Q: The target is an archaeal ArsR family transcriptional regulator, with this sequence: MQEKETVEIKIEVPKTPGIYEIGDIVVVRGDEYIKKIASALSSSTRLSILRFLRDREANVGDVAELISQSKANASAQIRILESAGLVKSTYEPGKRGVKKISKTNVRKIVLLID

The starting minibinder is: NESPEFRELLERVRKAKDEILKEEYAKVPGNDLAALLGAHIRAQIRAAKVAEKEGIVVTYFVIDLDVVKEEFERRQRQ

A: Every structure and outcome discussed here is predicted, with no measurements behind it.

Q: What is your best estimate: does D66E strengthen, weaken or preserve binding?

A: It weakens binding, by this estimate, so Asp66 stays. In the binder's third helix, both aspartate and glutamate form salt bridges with target Arg54 and Arg107. The longer side chain may fit less comfortably, but the contacts do not explain the loss.

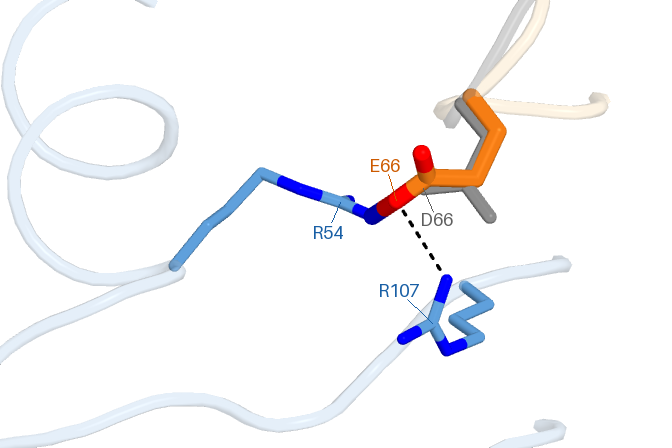
D66E beside target Arg54 and Arg107, with the old side chain gray, the new one orange and target residues blue. Here and below, any dashes link polar atoms that lie close in one sampled model; some don't hold up in repeat predictions, and the text doesn't count them.

Q: True or false: Q76A would boost affinity.

A: True, predicted affinity rises, and this mutant becomes the working design. Binder Gln76, in the third helix, only grazes target Arg51, and alanine makes no lasting contact. Trimming a marginal side chain may favor the helix, though no new interaction accounts for the gain.

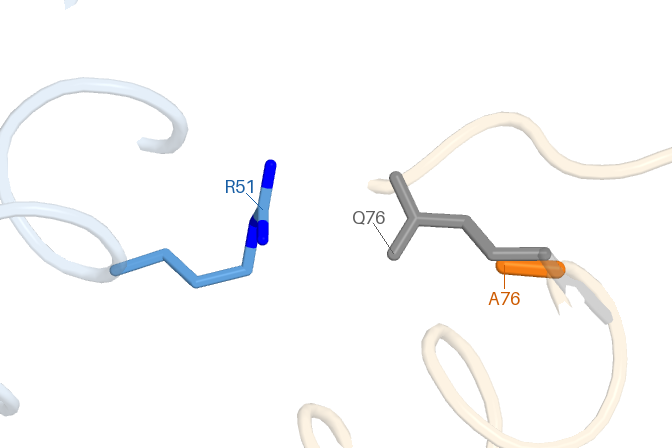
Q76A near target Arg51.

Q: Should F6D/F72Y bind worse than the working design?

A: Yes, it is predicted to bind worse. Phe6 in the binder's first helix rests against target Glu5, a contact aspartate loses. Position 72 in the third helix meets target Arg51 with either ring. Binder Tyr60 also leaves target Ile9, and neither substitution can be blamed alone.

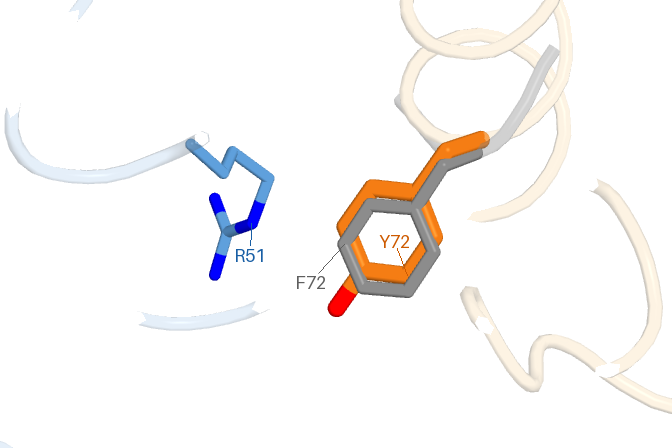
F72Y beside target Arg51.

Q: Predict the consequence of T59I for target engagement.

A: Probably much weaker engagement. This loop position, just before the binder's strand, keeps its backbone hydrogen bond to target Ile113, while target Ile9 trades binder Tyr60 for Val62. Threonine's hydroxyl may suit the site better than a purely nonpolar group, but the contacts hardly explain so large a drop.

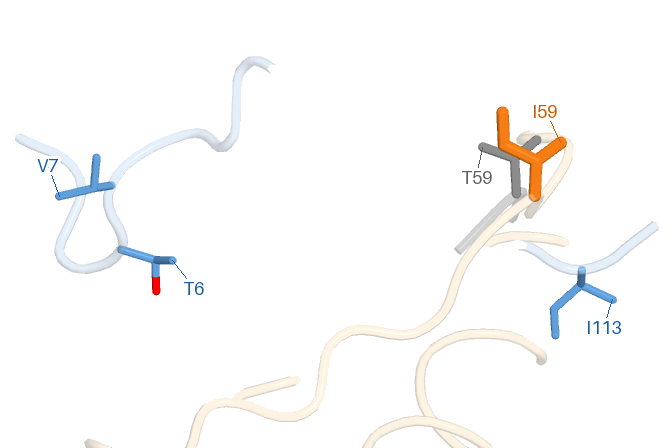
T59I with target Thr6, Val7 and Ile113.

Q: Would you estimate that D32L/V62I strengthens, weakens or preserves binding?

A: It weakens binding greatly, by this estimate. Binder loop residue Asp32 brushes target Ser44, whereas leucine finds no steady partner. On the binder's strand, Ile62 touches target Lys108 as valine does, but the binder shifts and its Leu65 loses target Ile109. Either the lost charge or the added bulk could be responsible.

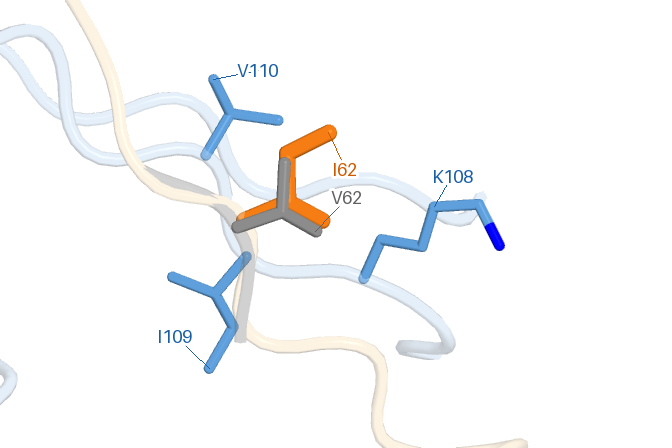
V62I with target Lys108, Ile109 and Val110.

Q: True or false: I63Y/L65F would raise affinity.

A: False; predicted affinity falls sharply. In the working design, strand residue Ile63 pairs its backbone with target Ile109. Binder Leu65, starting the third helix, bonds to the backbone of target Arg107 and nestles against Val106, Arg107 and Ile109. The mutant cannot be placed reliably, which suggests that one or both rings are too bulky.

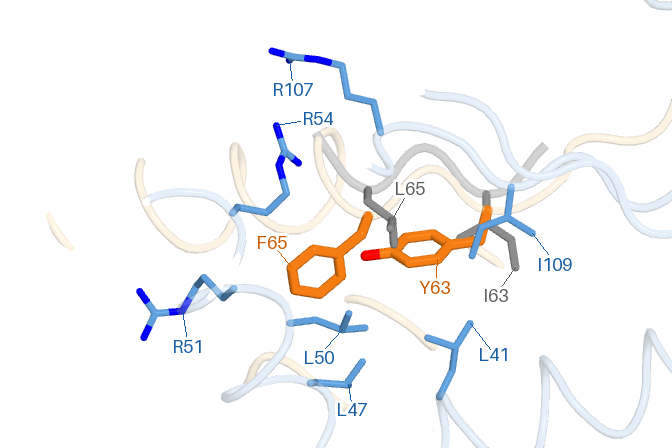
I63Y/L65F laid onto the earlier design's pose, near target Leu41, Leu47, Leu50, Arg107 and Ile109.

Q: Should we expect A34N/V57Y to bind worse than the working design?

A: Yes, far worse in the prediction. Ala34, in the binder's second helix, sits against target Ser44. Binder loop residue Val57 lies along target Lys4, Glu5 and Thr6, with a backbone hydrogen bond to Glu5. Larger side chains may crowd these sites, but the mutant has no dependable docked arrangement to show it.

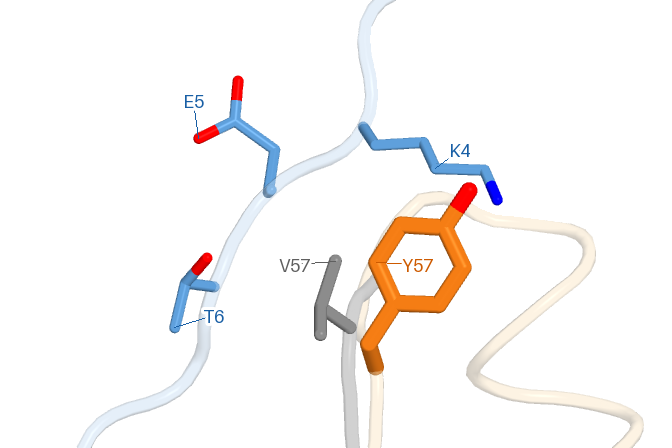
V57Y laid onto the earlier design's pose, beside target Lys4, Glu5 and Thr6.

Q: What do you predict T59D does to engagement?

A: It probably weakens it. Aspartate keeps the loop's backbone bond to target Ile113 and adds a salt bridge to target Lys10, yet the binder moves. The new charge pair may come at the expense of overall fit. Threonine outperforms both isoleucine and aspartate, and stays.

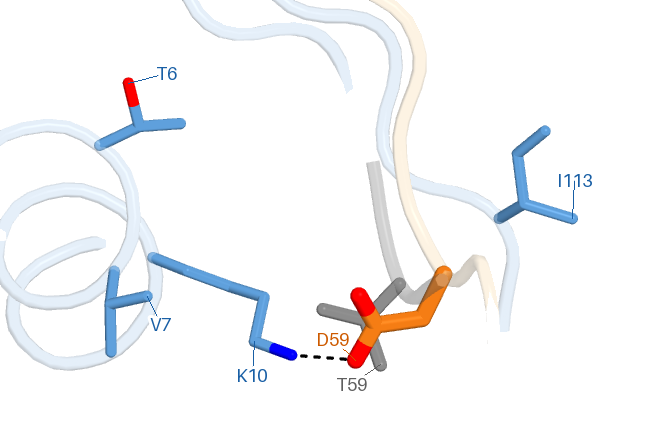
T59D with target Thr6, Val7, Lys10 and Ile113.

Q: By your estimate, does E2Y/L9R strengthen, weaken or preserve binding?

A: It strengthens predicted binding, and both substitutions join Q76A in the working design. Neither original residue holds a steady target contact. Tyr2, in the binder's opening loop, now hydrogen-bonds to the backbone of target Glu8. Arg9, in the first helix, touches target Gln2, bonds to the backbone of Glu3 and forms a salt bridge with Glu5.

A long, positive side chain plausibly suits this acidic stretch, though the two substitutions are not separated. Packing elsewhere is rearranged: binder Phe6 gains target Val7, for example, while binder Leu37 loses target Leu41.

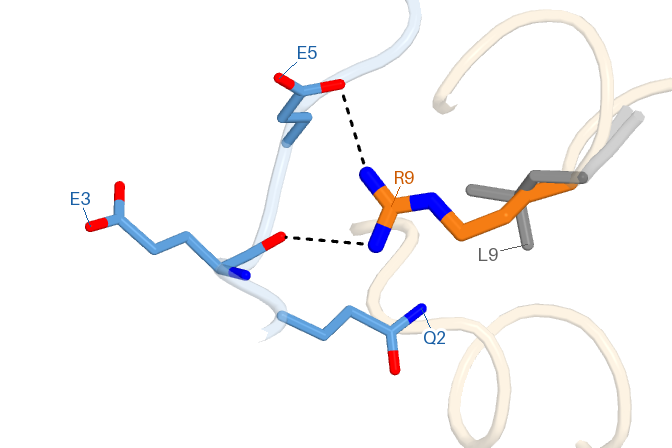
L9R with target Gln2, Glu3 and Glu5.

Q: True or false: F61I/V62F would boost affinity.

A: False; computed affinity drops steeply. On the binder's strand, Phe61 packs against target Leu111 and pairs with its backbone, while Val62 lightly touches target Lys108, Ile109 and Val110. No trustworthy complex emerges for the mutant. Shrinking one side chain and enlarging its neighbor may spoil the strand pairing.

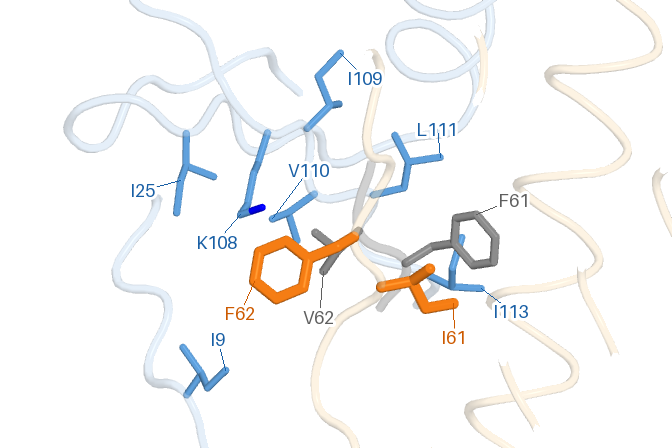
F61I/V62F with target Ile9, Ile25, Lys108, Val110, Leu111 and Ile113.

Q: Should I63Y alone bind worse than the working design?

A: Yes, it is expected to bind far worse. Binder Ile63 pairs with target Ile109, and with tyrosine the binder again lacks a reliable position. This substitution is thus damaging even without L65F, perhaps because a large, polar-tipped ring cannot fit the nonpolar surface beside the strand.

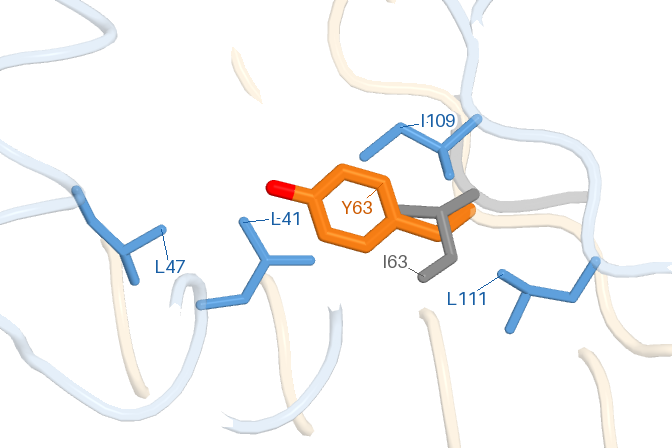
I63Y laid onto the earlier design's pose, near target Leu41, Leu47, Ile109 and Leu111.

Q: Predict how R9Y/E54N affects engagement.

A: Probably weaker engagement. Tyrosine loses binder Arg9's contacts with target Gln2, Glu3 and Glu5, and position 54 in the second helix loses its backbone hydrogen bond to target Gln2. The backbone bonds from binder Gly55 and Val57 to target Glu5 also disappear. Arginine may help hold this target segment in place, although E54N could contribute to the loss.

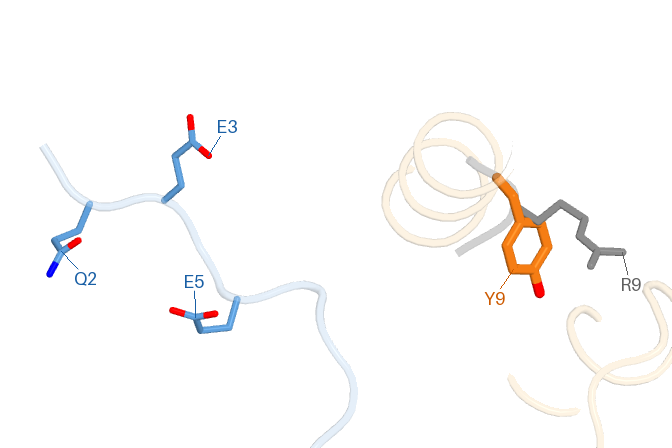
R9Y with target Gln2, Glu3 and Glu5.

Q: What is your estimate for R9N/Y60V: stronger, weaker or preserved binding?

A: Much weaker, by this estimate. Asparagine also gives up binder Arg9's contacts. Tyr60, on the binder's strand, covers target Ile9, Val110 and Leu112, whereas valine only skims the target strand. The binder shifts, and its Phe6 leaves target Glu5 and Val7. Shortening both side chains probably loosens neighboring parts of the interface together.

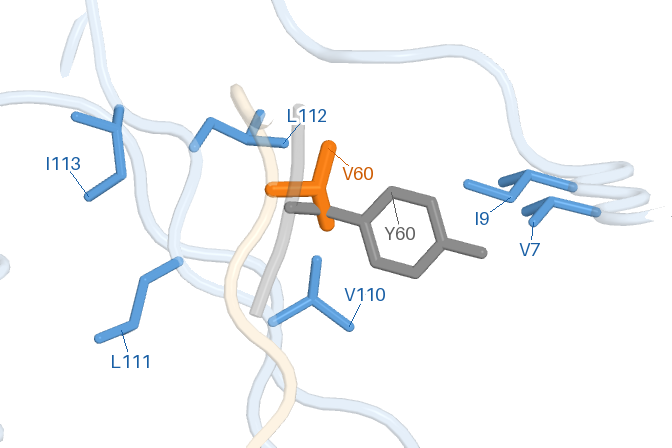
Y60V with target Val7, Ile9, Val110 and Leu112.

Q: True or false: K69F/A76Q would increase affinity.

A: True, modelled affinity goes up, and this becomes the working design, undoing Q76A. In the binder's third helix, Lys69 leans on target Arg54, while phenylalanine spreads across target Leu50, Arg51 and Arg54. Leucine and the hydrocarbon stems of arginines can make a good bed for a ring.

Restored Gln76 only grazes target Arg51, so Phe69 is the likelier contributor, but no mutant isolates it. Elsewhere, binder Asp32 and Ala34 gain hydrogen bonds to target Ser44, while some packing is lost, including binder Leu65 against target Ile109.

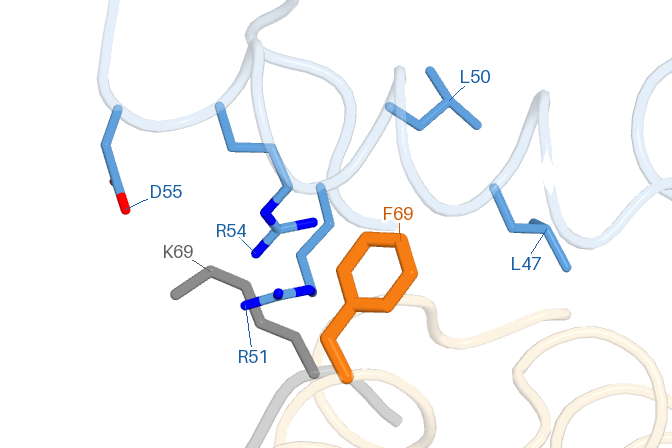
K69F with target Leu47, Leu50, Arg51, Arg54 and Asp55.

Q: Should F6N/Y60M bind worse than the working design?

A: No, predicted binding is about the same, and the working design stands. Asparagine drops binder Phe6's contacts with target Glu5 and Val7. Binder Met60 keeps target Val110 and Leu112 and reaches Val7 in place of Ile9. A long nonpolar side chain seems able to replace tyrosine, though the two substitutions could offset each other.

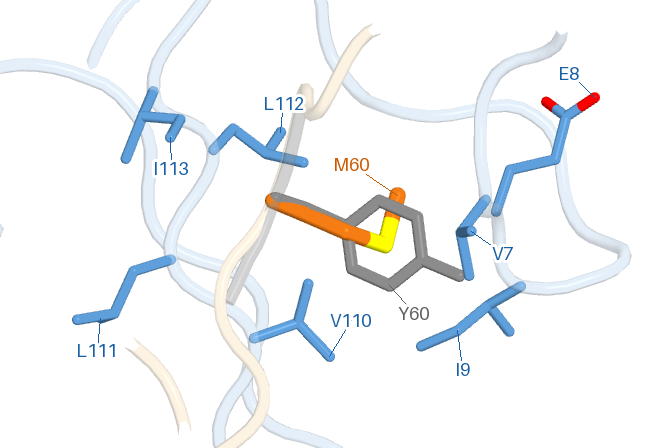
Y60M with target Val7, Ile9, Val110 and Leu112.

Q: Predict the consequence of L33F/A34I for engagement.

A: Probably weaker engagement. In the binder's second helix, Leu33 touches target Leu47 and Ser48, but phenylalanine keeps only Leu47. Binder Ile34 reaches target Ser43, Ser44 and Leu47, yet the hydrogen bonds to Ser44 from its own backbone and from binder Asp32 are lost. Extra bulk may prevent the close approach those bonds need.

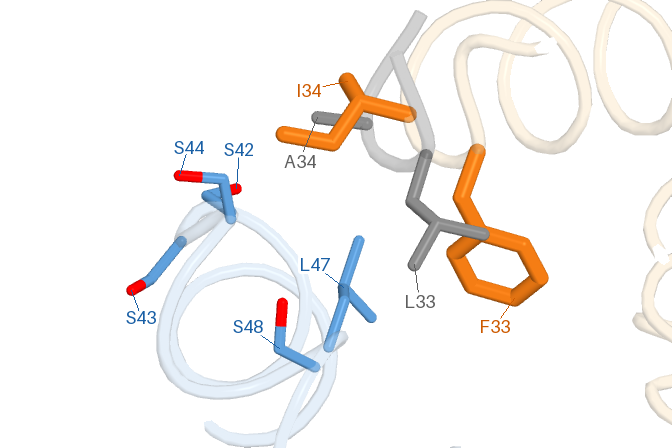
L33F/A34I with target Ser43, Ser44, Leu47 and Ser48.

Q: Would you estimate that L33H strengthens, weakens or preserves binding?

A: It preserves binding, by this estimate, so Leu33 stays. Histidine retains target Leu47 and Ser48, adds Ser44 and hydrogen-bonds to target Arg51. The cost of partly burying a polar ring may cancel these additions.

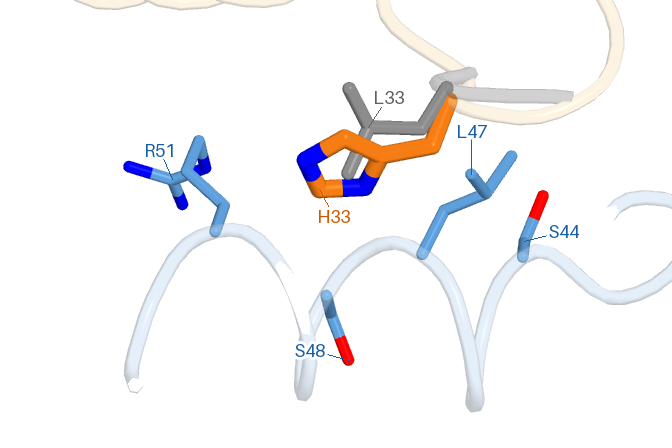
L33H with target Ser44, Leu47, Ser48 and Arg51.

Q: Which design is best overall?

A: The one carrying E2Y/L9R/K69F relative to the start. It is predicted to bind far better, with a confidently modelled interface. Its sequence is: NYSPEFRERLERVRKAKDEILKEEYAKVPGNDLAALLGAHIRAQIRAAKVAEKEGIVVTYFVIDLDVVFEEFERRQRQ

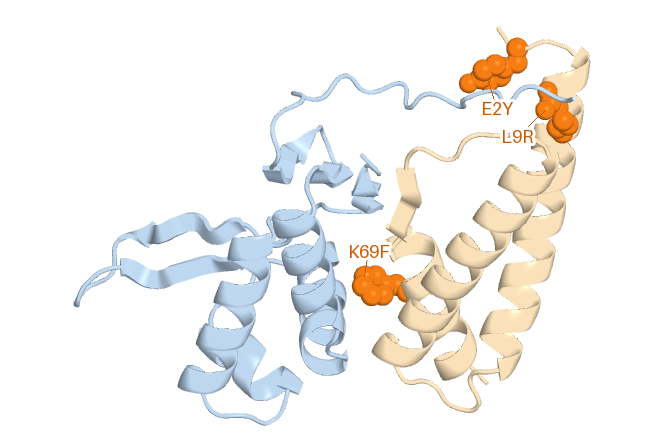
The whole final complex, with the target pale blue, the binder pale orange and the E2Y/L9R/K69F side chains as orange spheres.

Q: What does this target want from a binder?

A: The predictions favor a binder segment from Thr59 to Leu65 whose backbone pairs with target Arg107 through Ile113. It does best with threonine at 59, a large side chain such as tyrosine or methionine at 60, and Phe61, Val62 and Ile63 retained.

Around it, the favored designs offer Arg9 to the target's acidic amino-terminal stretch and Phe69 to target Leu50, Arg51 and Arg54. Binder Tyr2 accompanies Arg9, though its hydrogen bond does not persist in the final model. Aspartate is preferred to glutamate at binder position 66, facing target Arg54 and Arg107. Binder Asp32 and small Ala34 suit target Ser44, while position 33 accepts leucine or histidine.

The predictions argue against tyrosine at binder position 63, isoleucine or aspartate at 59, and combinations that remove Arg9 or enlarge positions 34 or 62. Added contacts tend not to help when they come with a shifted binder or lost hydrogen bonds.